# Designing a Helical Minibinder for a DUF1476 Protein

The target was a DUF1476 domain-containing protein from Azospirillaceae: MTIFDEREMAFENKFIHDQETLFKVRARRARLLGEWAAGQLGLSGDDAAAYSRRLADEDFSAERVTELIDAVERDFADADVDVSRHRIEREAERLFHVARDQVMSQ

The starting design was a minibinder of 82 residues: SKETEKKFERVAEKLEMLKTLILATQARIKAIEEAGGEGGSEAARKRLKQNKKDLEFFLDKFPRALDKLKEVEAKLKEEAAQ

In silico complex, binder last:
């Protein structure tokens, strides 16, 4: 487990106190991350939606958000997208808070 | 392997949670509709719309989650045969 994993798990524990809400927030974050990543890959329309859906499916079996980050990093490398792992990590962290706010405002 | 077993347990637990969320969301929608539904307050209409959207999301996720469970189960069986 990396320092990034420990920090992200601490955020999840600090801000989310039940498993149903956590499930919704993680699913929302995965979708938002996929939408952002699809944009970096130059995808649009149905292709972008399909990318986001595949990433959300990967999240279902993931123990940690770094598994999603690994997938995005691989996809960027395969497509020669010049976006660092650090930037993907920052985006995933930002999108956790966005997702939490969206789920909590329901 | 231990990793595959842990992944199977994790996916199985999340699938059970997804089943619970589907049933709970269906029950909430039914309760809101019986209390007046779209003819109720603006707040009640927003809750109904959000719950229907959540149900749509969970129902879309369920078959793909089930496929993931079968995939992990197959890998576990393959590893046990070696």

The site was largely helical. In the starting complex, binder helix 1 lay against target Q19, E20 and F23 and reached the stretch from F60 to E63, where a target helix ran into a loop. Binder helix 2 met target K24, A27, R53 and D57, and also touched F60. All structures and all changes in binding described here were computed, not measured.

## The middle of helix 2

The first design carried D54S. Binder D54, on helix 2, had formed a salt bridge with target K24. The variant was set against the starting design, and its predicted binding was about the same. Serine made a hydrogen bond to the same lysine, so one polar interaction probably stood in for another. The starting design remained the running best.

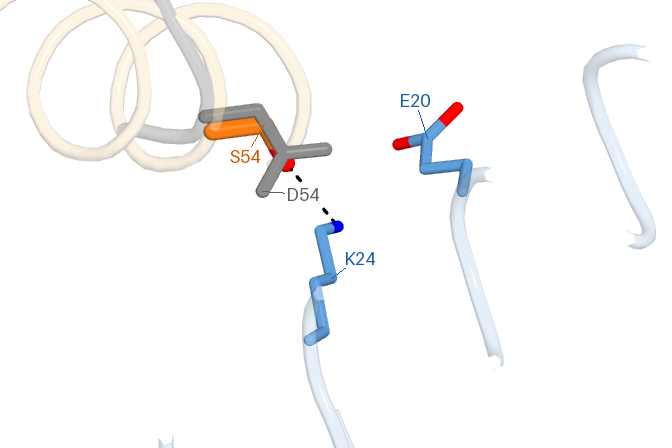
D54S beside target E20 and K24, with the old binder laid onto the new pose, the old side chain gray, the new one orange and target residues blue. In every panel, a dashed line is a polar contact in that particular model; the discussion ignores those that don't recur across predictions.

The change F58T replaced a helix 2 phenylalanine that had only grazed target F23. With it, the binder was predicted to hold the target more firmly. Threonine made no lasting target contact, while binder D54 gained a hydrogen bond to target Q106 and binder R10 lost one to the backbone of target S61. Removing the ring may have let the helices settle differently on the target. F58T was carried forward.

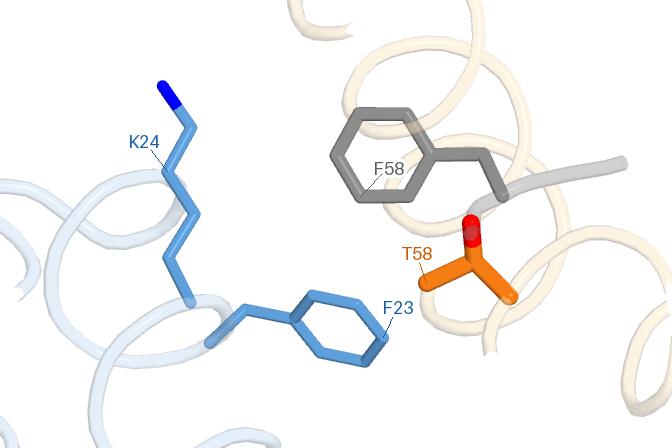
F58T with target F23 and K24.

## The contact faces of both helices

On helix 1, binder L21 rested against target K24, and the next design changed it to phenylalanine. According to the model, L21F likely diminished binding greatly. The variant could not be placed reliably on the target, so there were no new contacts to interpret. A rigid, wholly nonpolar ring may have been a poor partner for the lysine. Leucine stayed.

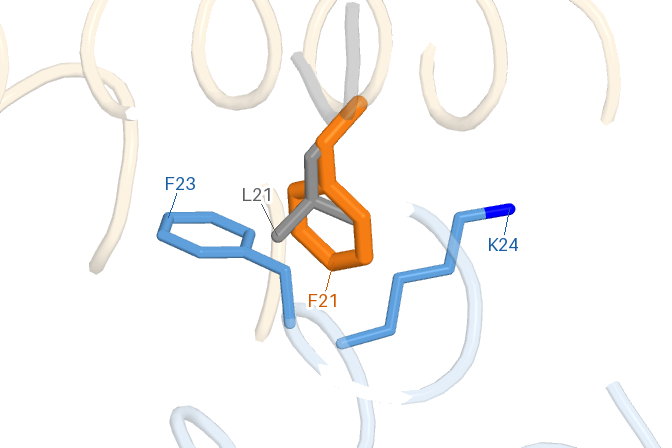
L21F near target F23 and K24, with the variant laid onto the earlier design's pose.

A65M lengthened a small helix 2 residue that sat against target F60. The prediction was a regression from the running best. Methionine reached target D57 as well as F60; elsewhere, binder L21 picked up target F23 and binder R28 lost a hydrogen bond to target Q106. The longer side chain probably disturbed a close fit, and the change was dropped.

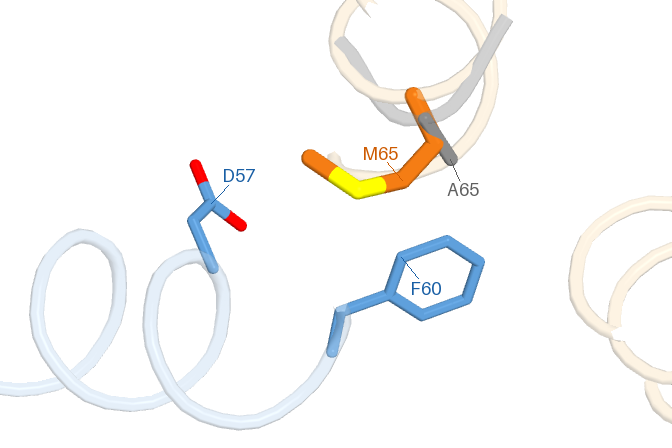
A65M with target D57 and F60.

D60Q removed the charge from binder D60, which lay against target R53 and formed a salt bridge with it. In short, the model pointed to much worse binding. No dependable binding arrangement emerged. Glutamine can make hydrogen bonds but cannot balance an arginine's charge, which suggested that the ion pair helped anchor helix 2. Aspartate was retained.

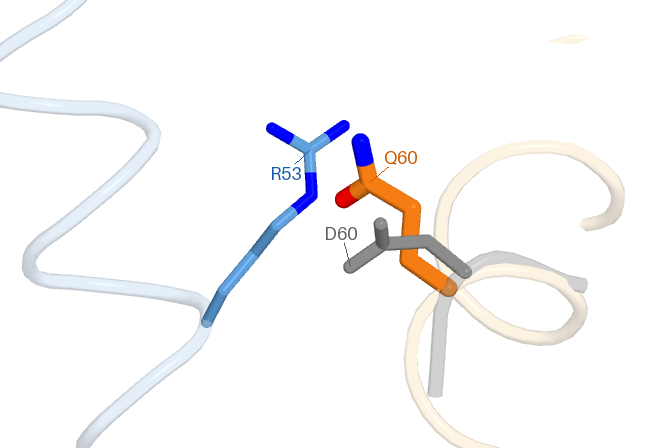
D60Q near target R53, with the variant laid onto the earlier design's pose.

One turn away, binder F57 nestled among target R31, S52, R53 and A56. The F57Q variant was compared with the running best, and its predicted binding was far inferior. The model could not settle on a complex. A phenyl ring can cover an alanine and the hydrocarbon stems of arginines, and a smaller, polar amide presumably could not fill that role. Phenylalanine was kept.

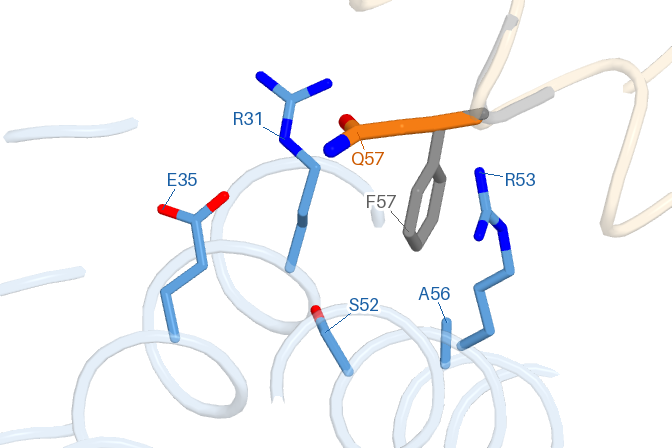
F57Q among target R31, E35, S52, R53 and A56, with the variant laid onto the earlier design's pose.

## Positions bordering the contact faces

E13Y put a tyrosine on helix 1, where glutamate had only brushed target Q19. With this change, the binder was predicted to hold the target much more firmly. Tyrosine also merely brushed Q19. Binder M17 gained contact with target E20, while the hydrogen bond from binder R28 to target Q106 and the salt bridge from binder K53 to target E35 disappeared. These contacts did not explain so large a gain. E13Y joined F58T in the running best.

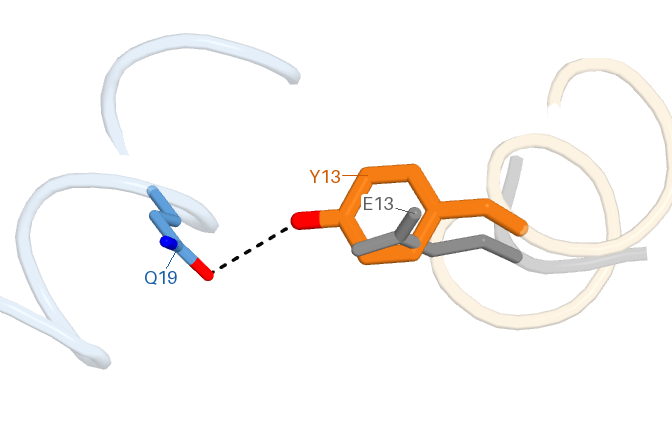
E13Y with target Q19.

T58F returned the original phenylalanine to a position where threonine had no persistent target contact. The computed verdict was that it strongly destabilized binding. The ring packed against target F23 and K24, but binder D54 lost a salt bridge to target R31, and binder R28 and R47 lost contacts with target Q106. Binder K14 also came near the like-charged target R26. As the earlier change here had suggested, the ring seemed to compromise the seating of the whole binder. Threonine stayed.

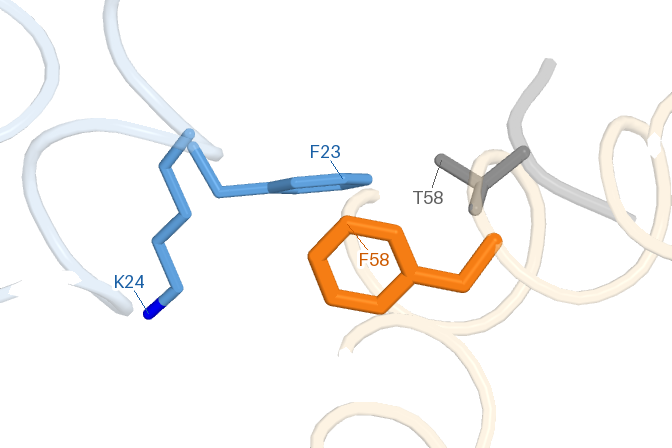
T58F with target F23 and K24.

Binder K61, on helix 2, leaned on target F60 and was next changed to glutamine. By the model's account, K61Q likely enhanced binding. Glutamine only skimmed target A56, D57 and F60, so no new contact accounted for the gain. One possibility was that a neutral side chain cost less to shield from water than a lysine with no charged partner on the target. K61Q was carried forward with E13Y and F58T.

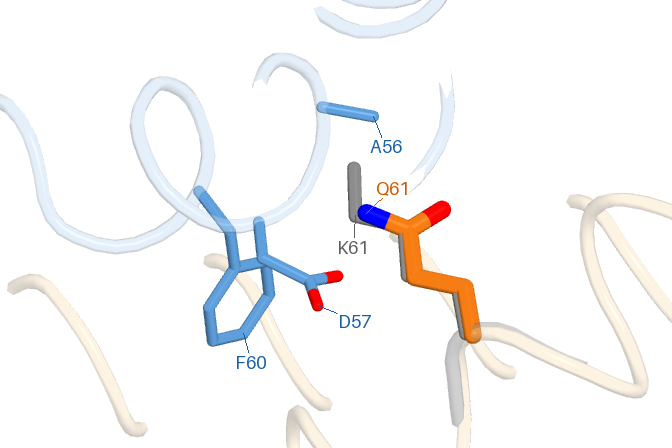
K61Q with target A56, D57 and F60.

K6R exchanged one basic residue for another early in helix 1, where lysine made no regular contact with the target. The prediction showed essentially no change from the running best. Arginine did not engage the target either, as might be expected for a position outside the interface. The change was not kept.

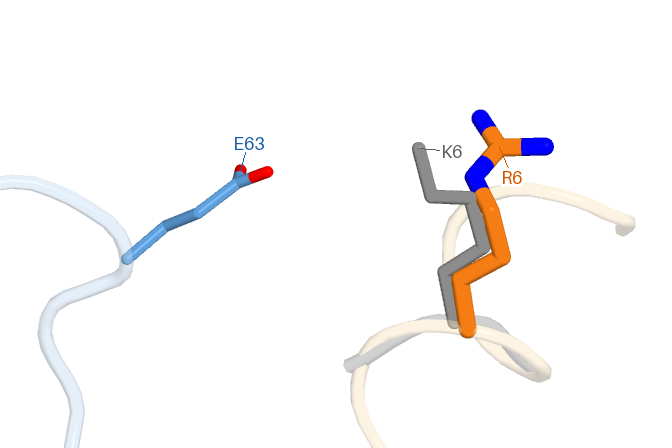
K6R with target E63.

## Around the target's phenylalanines and C terminus

A65P placed proline at the helix 2 alanine that touched target F60. In brief, the model indicated worse binding. Proline still touched F60, but binder L15 lost its contact with that ring. Proline lacks the backbone hydrogen needed for regular helical bonding and may have distorted the helix. Together with A65M, this suggested a need for a residue both small and comfortable in a helix, and alanine remained.

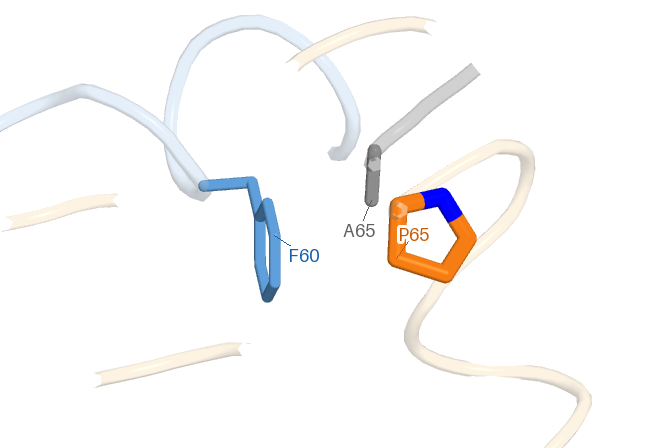
A65P with target F60.

Binder N51, on helix 2, made only glancing contact with Q106, the target's last residue. When N51S was set against the running best, its predicted binding was indistinguishable. Serine had no stable target contact, binder R47 no longer packed against Q106, and binder D54 lost its hydrogen bond there. Binder R28, however, moved away from the like-charged target K24. These effects may have been small or may have cancelled, and the change was left out.

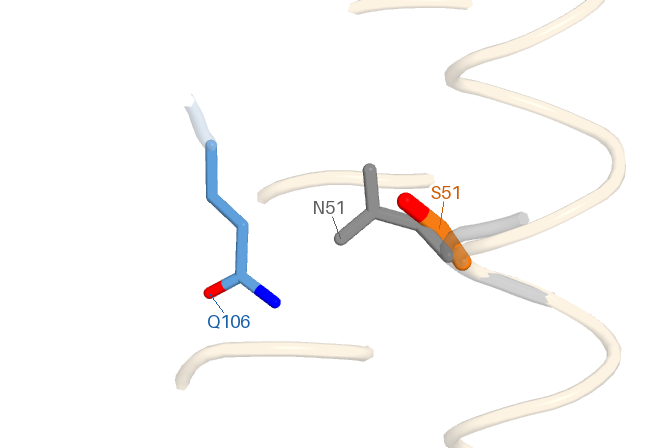
N51S with target Q106.

L21M substituted a longer, flexible side chain for the leucine lying on target K24. With it, the modelled binder held the target less firmly. Methionine spread across target E20, F23 and K24, while binder R47 and D54 lost contacts with target Q106. Those same losses had accompanied N51S without evident cost, so they were an incomplete explanation. Touching more residues did not mean a better fit, and leucine was retained.

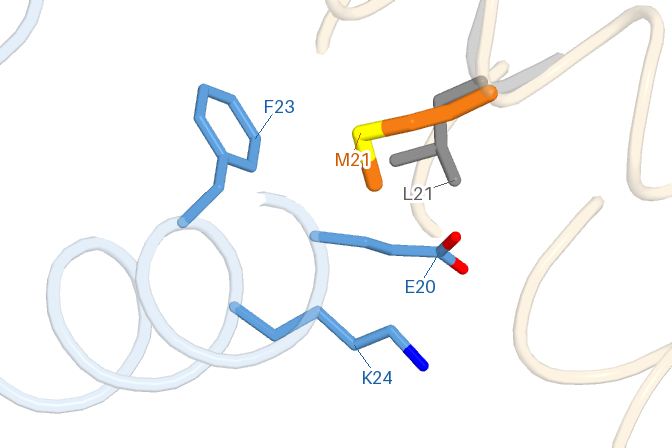
L21M beside target E20, F23 and K24, with the old binder laid onto the new pose.

K53Y altered a helix 2 lysine that scarcely reached target R31. The computed verdict was neutral for binding. Tyrosine packed against R31, a common pairing for an aromatic ring and an arginine, but the contact was perhaps too peripheral to matter. The running best stood.

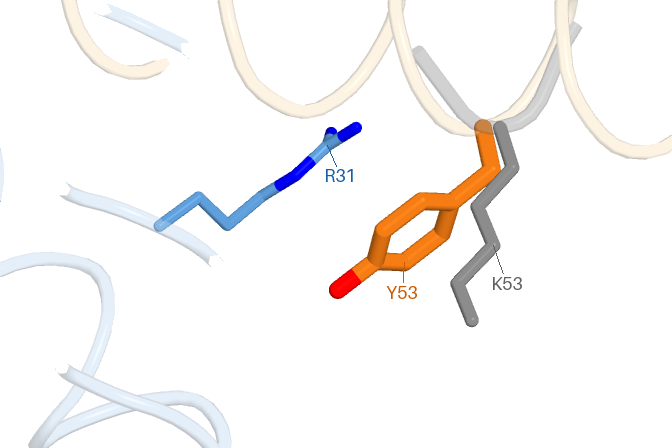
K53Y with target R31.

Binder L18, on helix 1, lay against target F23 and was changed to its isomer isoleucine. According to the model, L18I likely had little effect on binding. Isoleucine touched both target F23 and F60, and F60 gained contact with binder K68 while losing binder L15. A nonpolar side chain of the same size apparently just redistributed the packing. The change was not adopted.

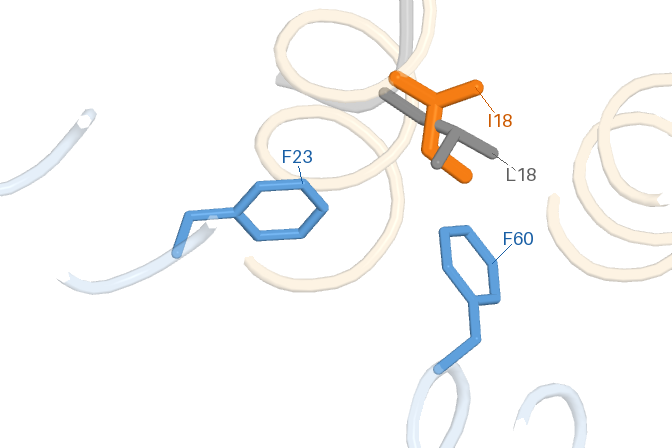
L18I with target F23 and F60.

L18R replaced the same leucine, next to target F23, with a long, charged residue. This was a predicted regression from the running best. Arginine also reached F23 and F60. Binder R10 gained contacts with target A62 and binder K68 with target F60, while binder R47 stopped packing against target Q106. Since isoleucine had touched the same rings without penalty, the likely cost was placing a bulky, charged group in a nonpolar patch. Leucine stayed.

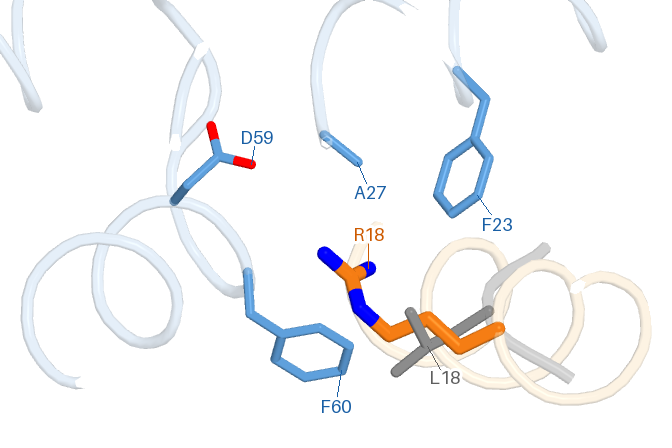
L18R with target F23, A27, D59 and F60.

In the running best, binder D54 formed salt bridges with target R28 and R31 and a hydrogen bond with target Q106. The short prediction for D54E was no real change. Glutamate kept both salt bridges but not the hydrogen bond; binder K53 gained a salt bridge to target E35, and binder R47 lost its packing against target Q106. The arginines seemed able to accommodate either acid, and aspartate was kept.

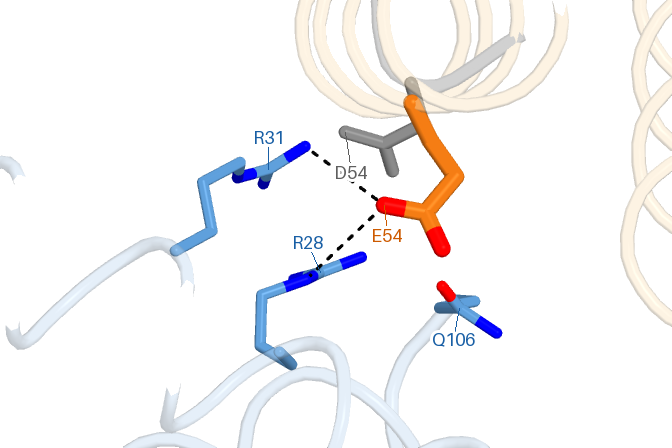
D54E with target R28, R31 and Q106.

L21Y introduced tyrosine at the leucine that contacted target K24. Set against the running best, the variant showed about the same predicted binding. Tyrosine kept the K24 contact and added a hydrogen bond to target Q106. Binder R10 gained target A62, and binder V11 moved from target F60 to S61. Size alone therefore could not explain the phenylalanine and methionine results. The hydroxyl's hydrogen bond may have repaid the cost of losing leucine's shape. The running best was unchanged.

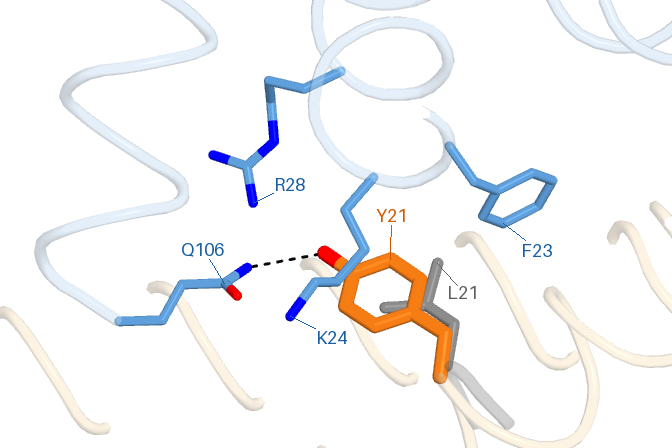
L21Y with target F23, K24, R28 and Q106.

Binder K14, on helix 1, packed against target F23 and F60 and made hydrogen bonds to the backbone of target F60 and A62. With K14I, the binder was predicted to hold the target far less firmly. Isoleucine touched both rings but could not make the hydrogen bonds, and the binder shifted. It gained contacts with target S61 and E63, while binder L15 lost target F60 and binder R28 and R47 lost contacts with target Q106. Lysine's amino group had probably held the helix in register, and the change was rejected.

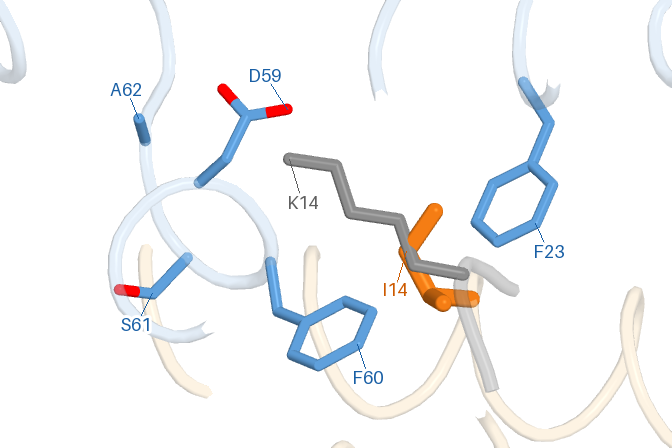
K14I with target F23, D59, F60, S61 and A62.

## The interface as a whole

The best design overall combined E13Y, F58T and K61Q: SKETEKKFERVAYKLEMLKTLILATQARIKAIEEAGGEGGSEAARKRLKQNKKDLEFTLDQFPRALDKLKEVEAKLKEEAAQ

Its predicted binding was far better than that of the starting design, and its interface was modelled with confidence. None of the three new side chains made a firm target contact, so their benefit was probably indirect.

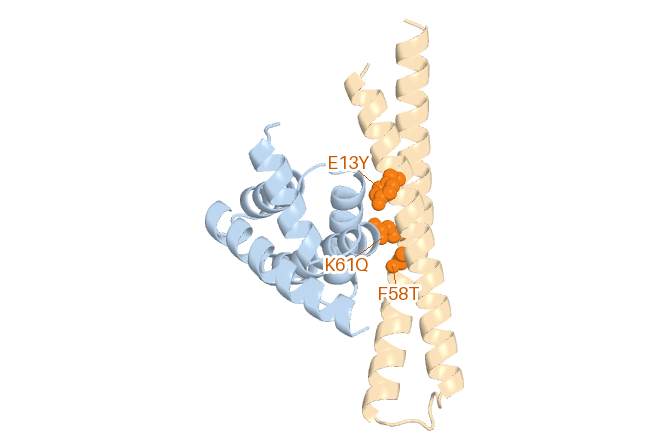
The final complex, with the target pale blue, the binder pale orange and the side chains changed by E13Y, F58T and K61Q as orange spheres.

The predictions favored a binder anchored by three residues: an aromatic F57 among target R31, S52, R53 and A56; an acidic D60 paired with target R53; and K14, whose stem lay on target F23 and F60 while its tip bonded to the target backbone. Around these, they favored a medium-sized nonpolar residue at binder position 18, alanine at 65, and leucine or tyrosine at 21. Either acid at 54 paired with target R28 and R31, although serine had been tolerated there in the starting design. At the margins, tyrosine was preferred at binder position 13, a small threonine at 58 and a neutral glutamine at 61, while positions 6, 51 and 53 were indifferent to the changes tried.

The predictions disfavored removing the ring at 57, the charge at 60 or the hydrogen-bonding tip at 14. They also argued against arginine at 18, phenylalanine or methionine at 21, phenylalanine at 58, and methionine or proline at 65. Several of those side chains touched more of the target than the ones they replaced, so added contact alone was a poor guide to predicted binding at this site.